# Reading a minibinder interface on ribonuclease VapC3

The target, ribonuclease VapC3 from Thermoprotei: MRGSTQGCSPTGREAIVLDTGAFIAGKAAALPGRLATPPRVLEEVRDRGSRSLLELLQSTGRLEVLAPSTRALERAREEARRAGVLGRLSGADLEVLALALDLAWQGCRVAVATDDYTLQRLAARLGLGVVRLRYRGAV

The starting binder, a 64-residue minibinder: SREERYRELLELLGMMLRNFREFLREARERAGRGEEREEDRESLRSFRELFPALFRFIRRVKAQ

The two are predicted to dock like this:
């Protein structure tokens, strides 16, 4: 069996998969560990500030762009359908979930970084961690 | 434009500084509770690498 190496170490280290919102207002800069995002998130990141953060993260090797497998996409769609929320998710949202599934199946400890409540709930249903992007409310 | 790019990078710097200050505050609070995390060391390393890289981007835009 060939080991997959899609952005996660063979030792099962943490990976954080970023949705589009992770690039807004510099939020992803605070996130620990290895960061990954699917190609469709790149297509949705349009404002110059968010593009600059994406470029910065790639230039330092913190962020990898990885395409999810077809199997993972099918699984993410099916879970969203079962939860009755498939119509509320963008293609980028589904790719975020799918990429996280691929990395988890490779043995990574995976979280999804998002403030989208629907995406948080689906990630939890799939056994994935969740990292909030909003300021934690500490005063 | 070059001027707009420069302003965008300075805006990113400001946002990253705010995020860094908040990170330090939260990490200090966790340490005070005996709840230090390995993720905090990793996040600190991330900021230490990202700030110099951002300054290099800013310098390149300004020098052009």
């Amino acid at each position: 069996m060939r080991g997959s190496t899609q952005g996660c170490s063979p030792t099962g280290r943490e990976a954080i998969v970023l949705d589009t919102g992770a690039f807004i207002a510099g939020k992803a800069a605070a996130l620990p560990g290895r960061l990954a995002t699917p190609p469709r998130v790149l297509e949705e990141v349009r404002d110059r500030g968010s593009r600059s953060l994406l470029e910065l993260l790639q230039s330092t090797g913190r962020l990898e762009v990885l395409a999810p497998s077809t199997r993972a996409l099918e699984r993410a769609r099916e879970e969203a359908r079962r939860a009755g929320v498939l119509g509320r998710l963008s293609g980028a949202d589904l790719e975020v979930l799918a990429l996280a599934l691929d990395l988890a199946w490779q043995g990574c400890r995976v979280a999804v970084a998002t403030d989208d409540y629907t995406l948080q709930r689906l990630a939890a249903r799939l056994g994935l961690g969740v990292v909030r992007l909003r300021y934690r409310g500490a005063v | 434009s070059r001027e707009e790019r420069y302003r965008e990078l300075l805006e990113l710097l400001g946002m990253m500084l705010r995020n860094f200050r908040e990170f330090l505050r939260e990490a200090r609070e966790r340490a005070g509770r005996g709840e230090e995390r390995e993720e905090d060391r990793e996040s600190l390393r991330s900021f230490r690498e990202l700030f110099p890289a951002l300054f290099r981007f800013i310098r390149r835009v300004k020098a052009q």

The binder lays two helices across a site built from the target's Ala25 to Pro32 stretch, its helix from Arg48 to Thr60, and its Tyr135 loop. From binder helix 1, Leu12, Met15 and Met16 rest on target Ser52, Leu53, Ala25, Ala29 and Leu56. From helix 2, Phe47 and Leu50 cover target Ala29, Ala30, Leu56, Leu57 and Thr60. Binder Asn19 and Ser43 add hydrogen bonds to the target backbone.

Every structure and binding effect here is computed, not measured. Each mutant is built on and compared with the best design so far, called the reference.

## N19S

Should the binder carry N19S, its affinity for the target is predicted to rise. Asn19, on helix 1, hydrogen-bonds to the backbone of target Ala25 and Gly26. Serine keeps only the Gly26 bond but also nestles against that residue, and binder Ser43 settles onto target Ala30. Glycine leaves its backbone exposed, so a shorter polar side chain may allow a closer fit. This mutant becomes the reference.

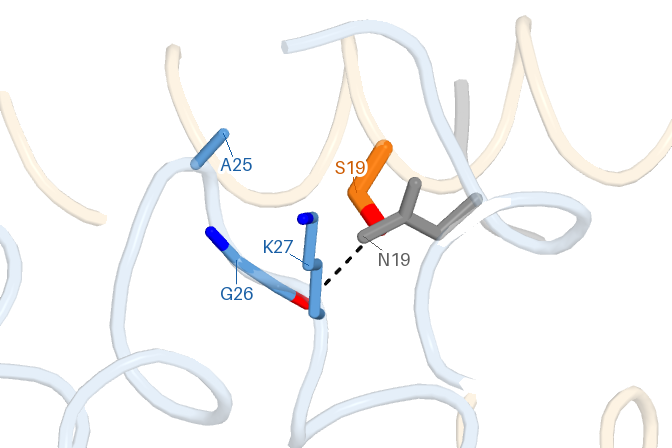
N19S beside target Ala25, Gly26 and Lys27, with the old side chain gray, the new one orange and target residues blue. Each close-up shows one of several predicted models, with close polar atoms joined by dashes; only those that persist from model to model count as bonds in the text.

## E8R and F47L

With E8R and F47L, predicted affinity is far lower than the reference's. Binder Glu8 originally lies against target Arg48, and Phe47 covers target Ala29 and Ala30. The mutant cannot be placed reliably, so there are no new contacts to read. Arginine facing arginine could repel, and leucine offers less surface than a ring, but neither swap is tested alone. Both are dropped.

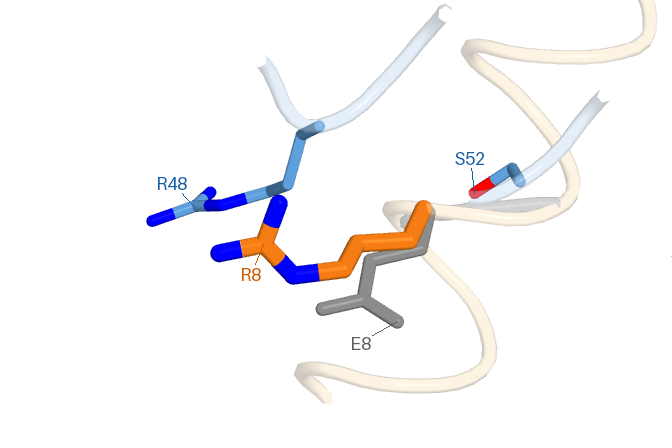
E8R laid onto the earlier design's pose, near target Arg48 and Ser52.

## L12R and S43F

The computed affinity of the L12R, S43F mutant decreases sharply. In the reference, Leu12 sits on target Ser52, Leu53 and Leu56, while Ser43 bonds to the backbone of target Ala30. No trustworthy arrangement emerges for the mutant. Burying a charge among leucines is usually costly, and phenylalanine adds bulk while removing a hydroxyl, so either swap could be responsible. The reference stands.

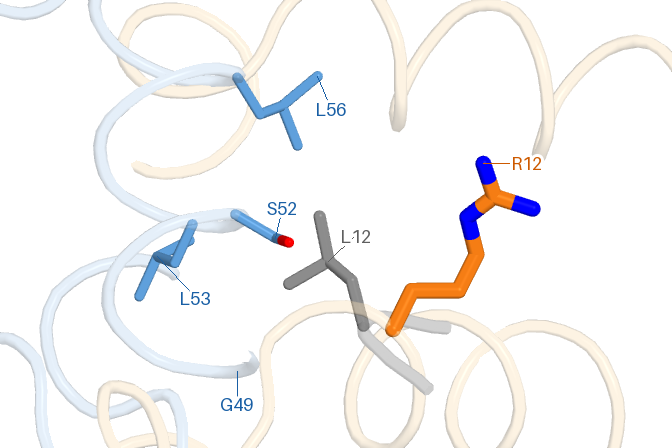
L12R laid onto the earlier design's pose, among target Gly49, Ser52, Leu53 and Leu56.

## L12M

L12M, applied to this binder, yields a much looser predicted complex. Methionine reaches the same target residues as leucine, Ser52, Leu53 and Leu56. Elsewhere, binder Arg5 loses its salt bridge to target Glu55, and binder Arg45 comes near the like charge of target Arg13. Flexible methionine may seat the helix less well than branched leucine, though the local contacts do not explain so large a loss. Leu12 stays.

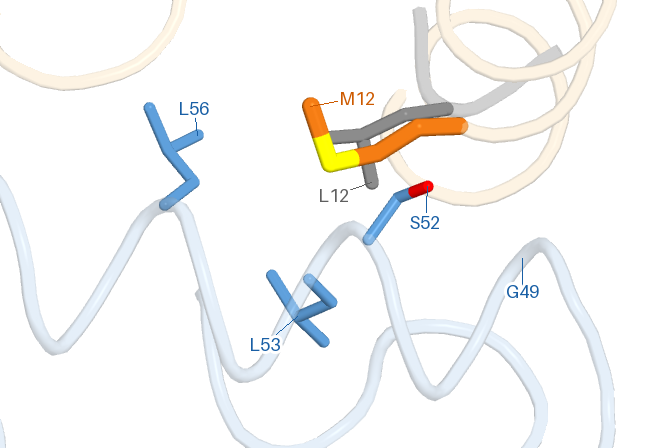
L12M against target Gly49, Ser52, Leu53 and Leu56.

## S46I and F47I

The pair S46I and F47I seems to hurt predicted binding badly. Ser46, on helix 2, hydrogen-bonds to target Arg62 and the backbone of target Ala29, whereas isoleucine merely leans on Arg62. Binder Ile47 keeps target Ala30 but loses Ala29, and binder Leu50 leaves target Leu57. New salt bridges, from binder Glu8 to target Arg48 and binder Glu42 to target Arg13, apparently cannot make up for the lost bonds and packing. Neither swap is kept.

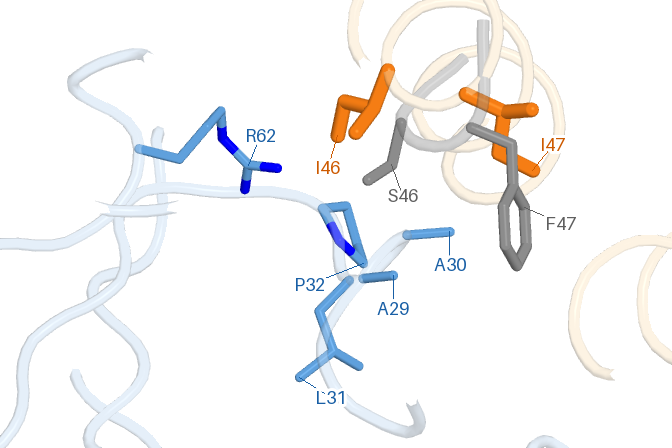
S46I and F47I beside target Ala29, Ala30, Leu31, Pro32 and Arg62.

## L12A and F20Y

Modelling suggests that L12A with F20Y hinders recognition of the target. Ala12 still meets target Ser52 but falls short of Leu53 and Leu56, although binder Met16 picks up target Leu53. Binder position 20 has no lasting contact with either ring. The lost leucine packing is the likelier cause, though this pair alone cannot show it. The reference is unchanged.

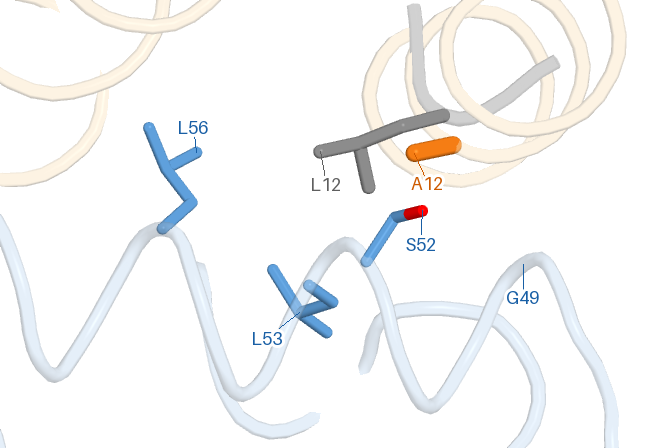
L12A facing target Gly49, Ser52, Leu53 and Leu56.

## E11A and L50S

Should the binder carry E11A and L50S, its affinity is expected to fall steeply. Glu11 only grazes target Arg48 and Gly49, but Leu50 fits among target Ala29, Leu56, Leu57 and Thr60. The mutant finds no dependable position. A small polar serine would leave that largely nonpolar patch uncovered, which makes L50S the stronger suspect without clearing E11A. Both are discarded.

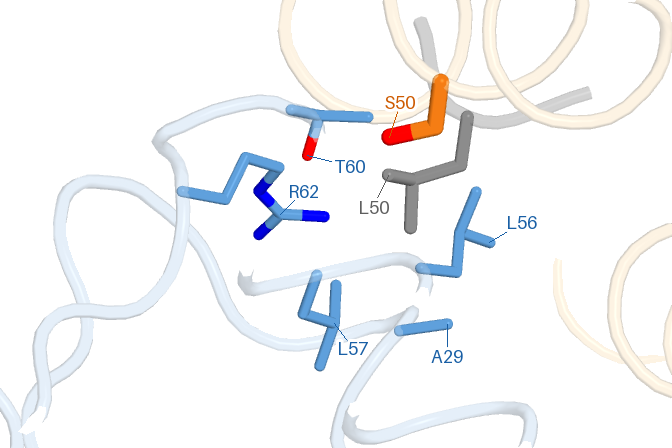
L50S among target Ala29, Leu56, Leu57, Thr60 and Arg62.

## L12A

For L12A alone, predicted affinity is lower than the reference's. Leucine's packing on target Ser52, Leu53 and Leu56 gives way to glancing contact with Gly49, Ser52 and Leu53. Binder Ser43 and Phe57 also lose their packing on target Ala30 and Ser59, respectively. Shortening this side chain is therefore enough to cause a loss without F20Y, probably by leaving a gap. Leu12 is retained.

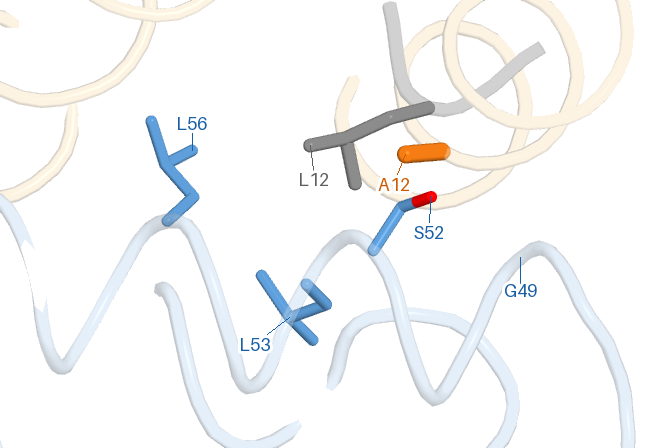
L12A beside target Gly49, Ser52, Leu53 and Leu56.

## F23Y and E39D

The modelled affinity of the F23Y, E39D mutant decreases. Neither original residue touches the target consistently. Afterwards, Tyr23 on helix 1 brushes target Ala30, and Asp39 on helix 2 rests on target Pro32. These added contacts do not explain the decline, and neither swap is carried forward.

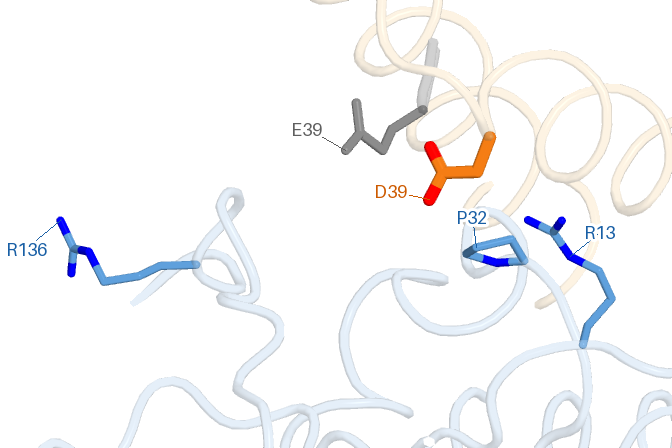
E39D near target Arg13, Pro32 and Arg136.

## S19N and F57E

S19N and F57E together yield a binder predicted to be about equivalent to the reference. The restored Asn19 bonds to the backbone of target Ala25 and Gly26, this time also fitting against Gly26. On helix 2, Glu57 gives up the ring's contacts with target Leu56 and Ser59. Phe57 thus looks dispensable in this setting, though the swaps could mask each other. The reference keeps Ser19 and Phe57.

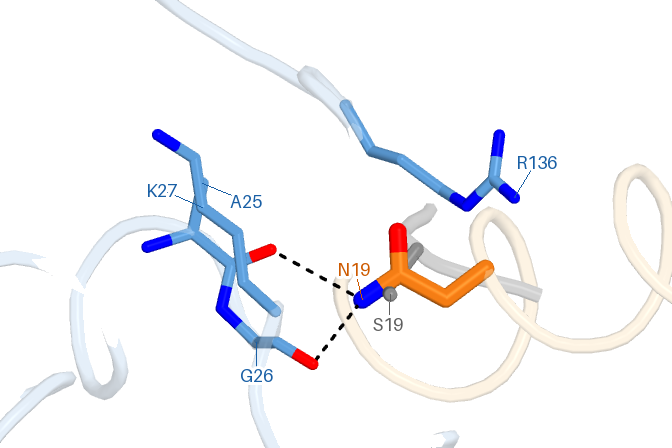
S19N beside target Ala25, Gly26, Lys27 and Arg136.

## E42A and K62R

The combination of E42A and K62R seems to help predicted binding. Position 42, on helix 2, rests on target Pro32 as either glutamate or alanine, and binder position 62 makes no stable contact before or after. Alanine suits a helix and can meet proline without bringing a charge along. In the starting design, Glu42 also lay near the like charge of target Glu14. These are plausible reasons, but the credit cannot be divided. Both swaps enter the reference.

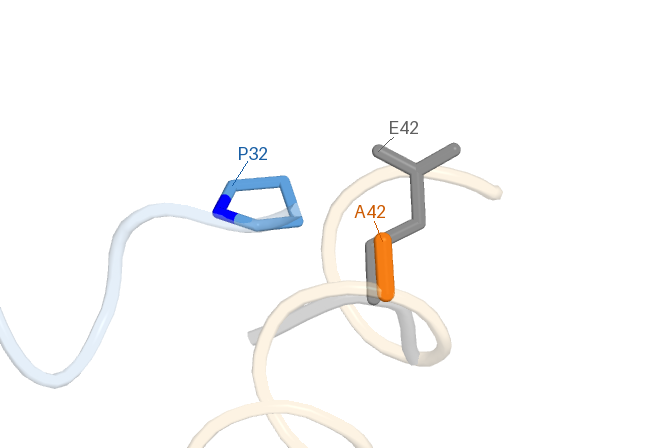
E42A against target Pro32.

## S43A

Our model suggests that S43A has little effect on recognition of the target. Serine's hydrogen bond to the backbone of target Ala30 is replaced by alanine packing against the same residue. An interface hydrogen bond must compete with water, so trading it for a snug methyl group may come out even. Ser43 stays.

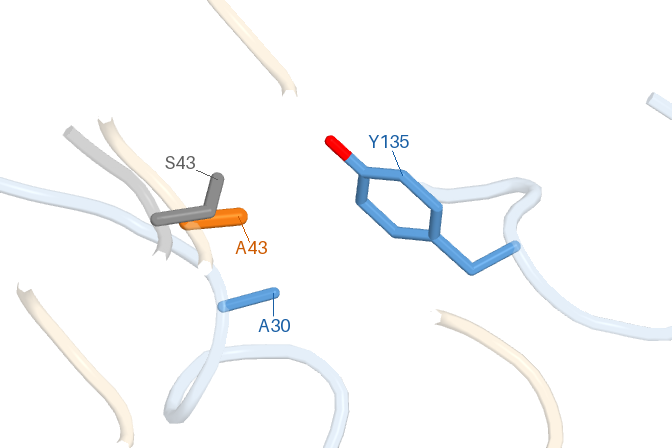
S43A near target Ala30 and Tyr135.

## R30E

Should the binder carry R30E, its predicted affinity will hold roughly steady. Arg30, on helix 1, has no regular partner on the target, while glutamate forms a salt bridge with target Arg134. Charge pairs exposed to water often contribute little, which may be the case here. The swap is not adopted.

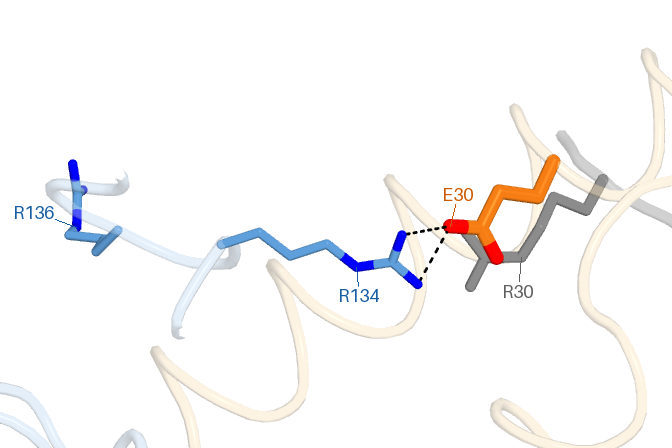
R30E near target Arg134 and Arg136.

## S46N

Against the reference, S46N has lower computed affinity. Ser46 hydrogen-bonds to target Arg62 and to the backbone of target Ala29 and Leu31. Asparagine keeps the Arg62 and Leu31 bonds and presses on Arg62, but loses Ala29. The isoleucine mutant lost that bond too, suggesting that serine's short reach matters as well as its polarity. Ser46 remains.

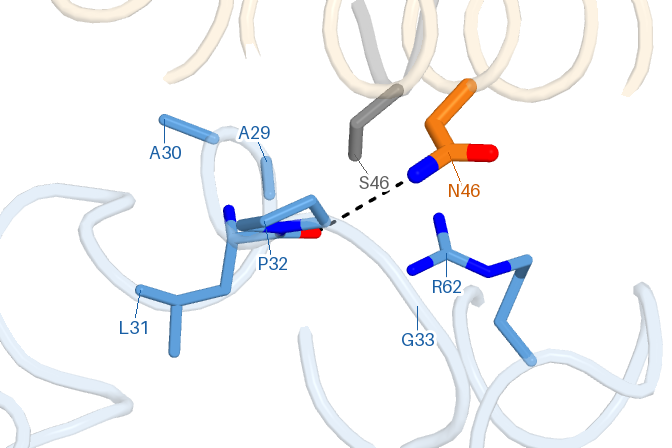
S46N beside target Ala29 through Gly33 and Arg62.

## E8Y and L12F

The predicted affinity of the E8Y, L12F mutant decreases greatly. Tyr8 stays against target Arg48 and adds hydrogen bonds to its backbone and to target Ser52. Phe12 keeps target Ser52 and Leu53 but loses Leu56, as do binder Met16 and Phe57. Binder Ser46 also loses its bond to target Ala29. The larger rings may wedge the binder out of position, though their effects cannot be separated. Both are dropped.

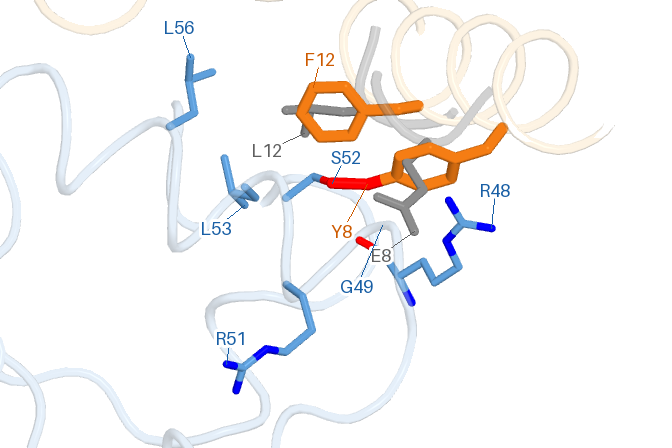
E8Y and L12F along target Arg48, Gly49, Arg51, Ser52, Leu53 and Leu56.

## E8A and F47Y

E8A and F47Y, applied together, yield a tighter predicted binder. Ala8 still touches target Arg48, which now forms a salt bridge with binder Glu11. Tyr47 preserves the ring's packing on target Ala29 and Ala30 and adds a hydrogen bond to target Tyr135. Binder Glu26 also reaches target Arg136. Adding polar links while retaining the packing probably explains the gain, but neither swap is isolated. This mutant becomes the reference.

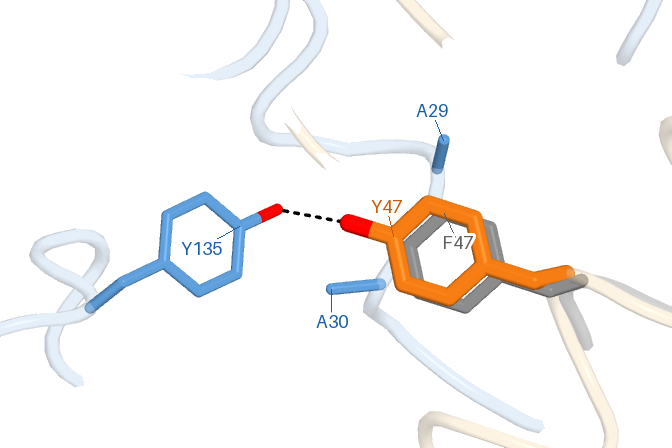
F47Y beside target Ala29, Ala30 and Tyr135.

## S43A alongside Ala8 and Tyr47

On this reference, S43A again seems not to matter for predicted binding. Alanine gives up the backbone bond to target Ala30 but stays in contact with it. Binder Arg18 gains target Gly137, while binder Glu26 leaves target Arg136. The repeat suggests that the hydroxyl at position 43 is optional. The reference keeps serine.

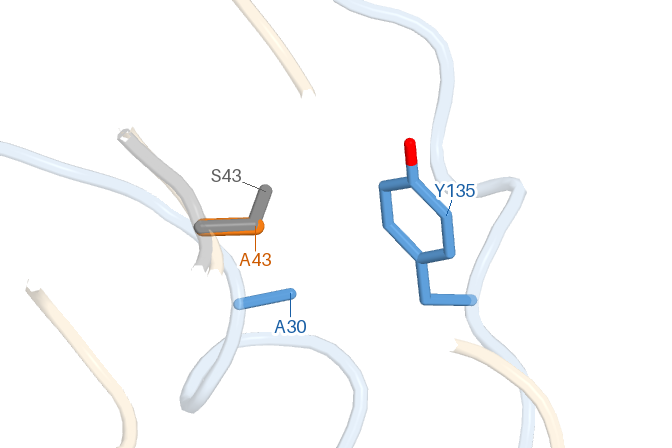
S43A beside target Ala30 and Tyr135.

## E29Y and S43Y

Modelling suggests that E29Y with S43Y strongly hinders recognition. Binder position 29 has no persistent target contact in either form. Tyr43 loses the backbone bond and spreads over target Ala30, Leu31, Pro32 and Tyr135, while binder Tyr47 loses target Ala29 and binder Glu26 loses target Arg136. A ring at position 43 may crowd its neighbours, consistent with the S43F mutant, although both rings came with a second swap. Neither swap is kept.

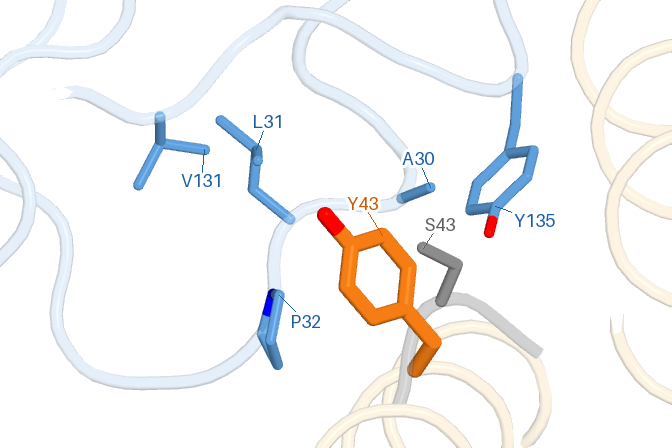
S43Y among target Ala30, Leu31, Pro32, Val131 and Tyr135.

## The final design

The best design carries E8A, N19S, E42A, F47Y and K62R. It is predicted to bind far better than the start, and its interface is modelled with confidence.

Final sequence: SREERYRALLELLGMMLRSFREFLREARERAGRGEEREEDRASLRSYRELFPALFRFIRRVRAQ

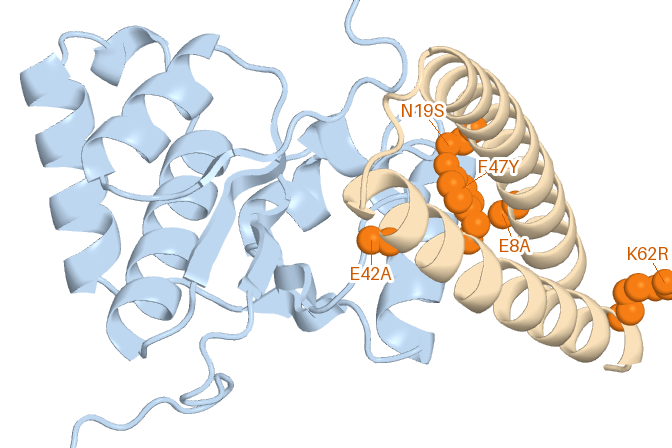
The whole final complex, with the target pale blue, the binder pale orange and the side chains that differ from the start as orange spheres.

## What this target wants from a binder

The predictions favor a closely fitted nonpolar core. Binder position 12 prefers leucine against target Ser52, Leu53 and Leu56, since alanine and methionine each do worse alone. Leu50 appears worth keeping against target Ala29, Leu56 and Leu57. Position 47 appears to want an aromatic ring over target Ala29 and Ala30, with tyrosine also reaching target Tyr135. The evidence for both of these positions comes from paired swaps.

Along the target's Gly26 to Pro32 stretch, the predictions favor small binder side chains: serine at 19, serine at 46 for its hydrogen bonds, serine or alanine at 43, and possibly alanine at 42. Around this core, binder Glu11, Glu22 and Glu49 pair with target Arg48, Arg136 and Arg62, respectively, although an added bridge to target Arg134 brings no clear gain.

The predictions argue against replacing Leu12 or enlarging Ser46. More tentatively, they disfavor rings at 43, aliphatic side chains at 47, a small polar residue at 50 and a positive charge at 8. Extra contacts are a poor bargain in these models when they displace the central packing and backbone hydrogen bonds.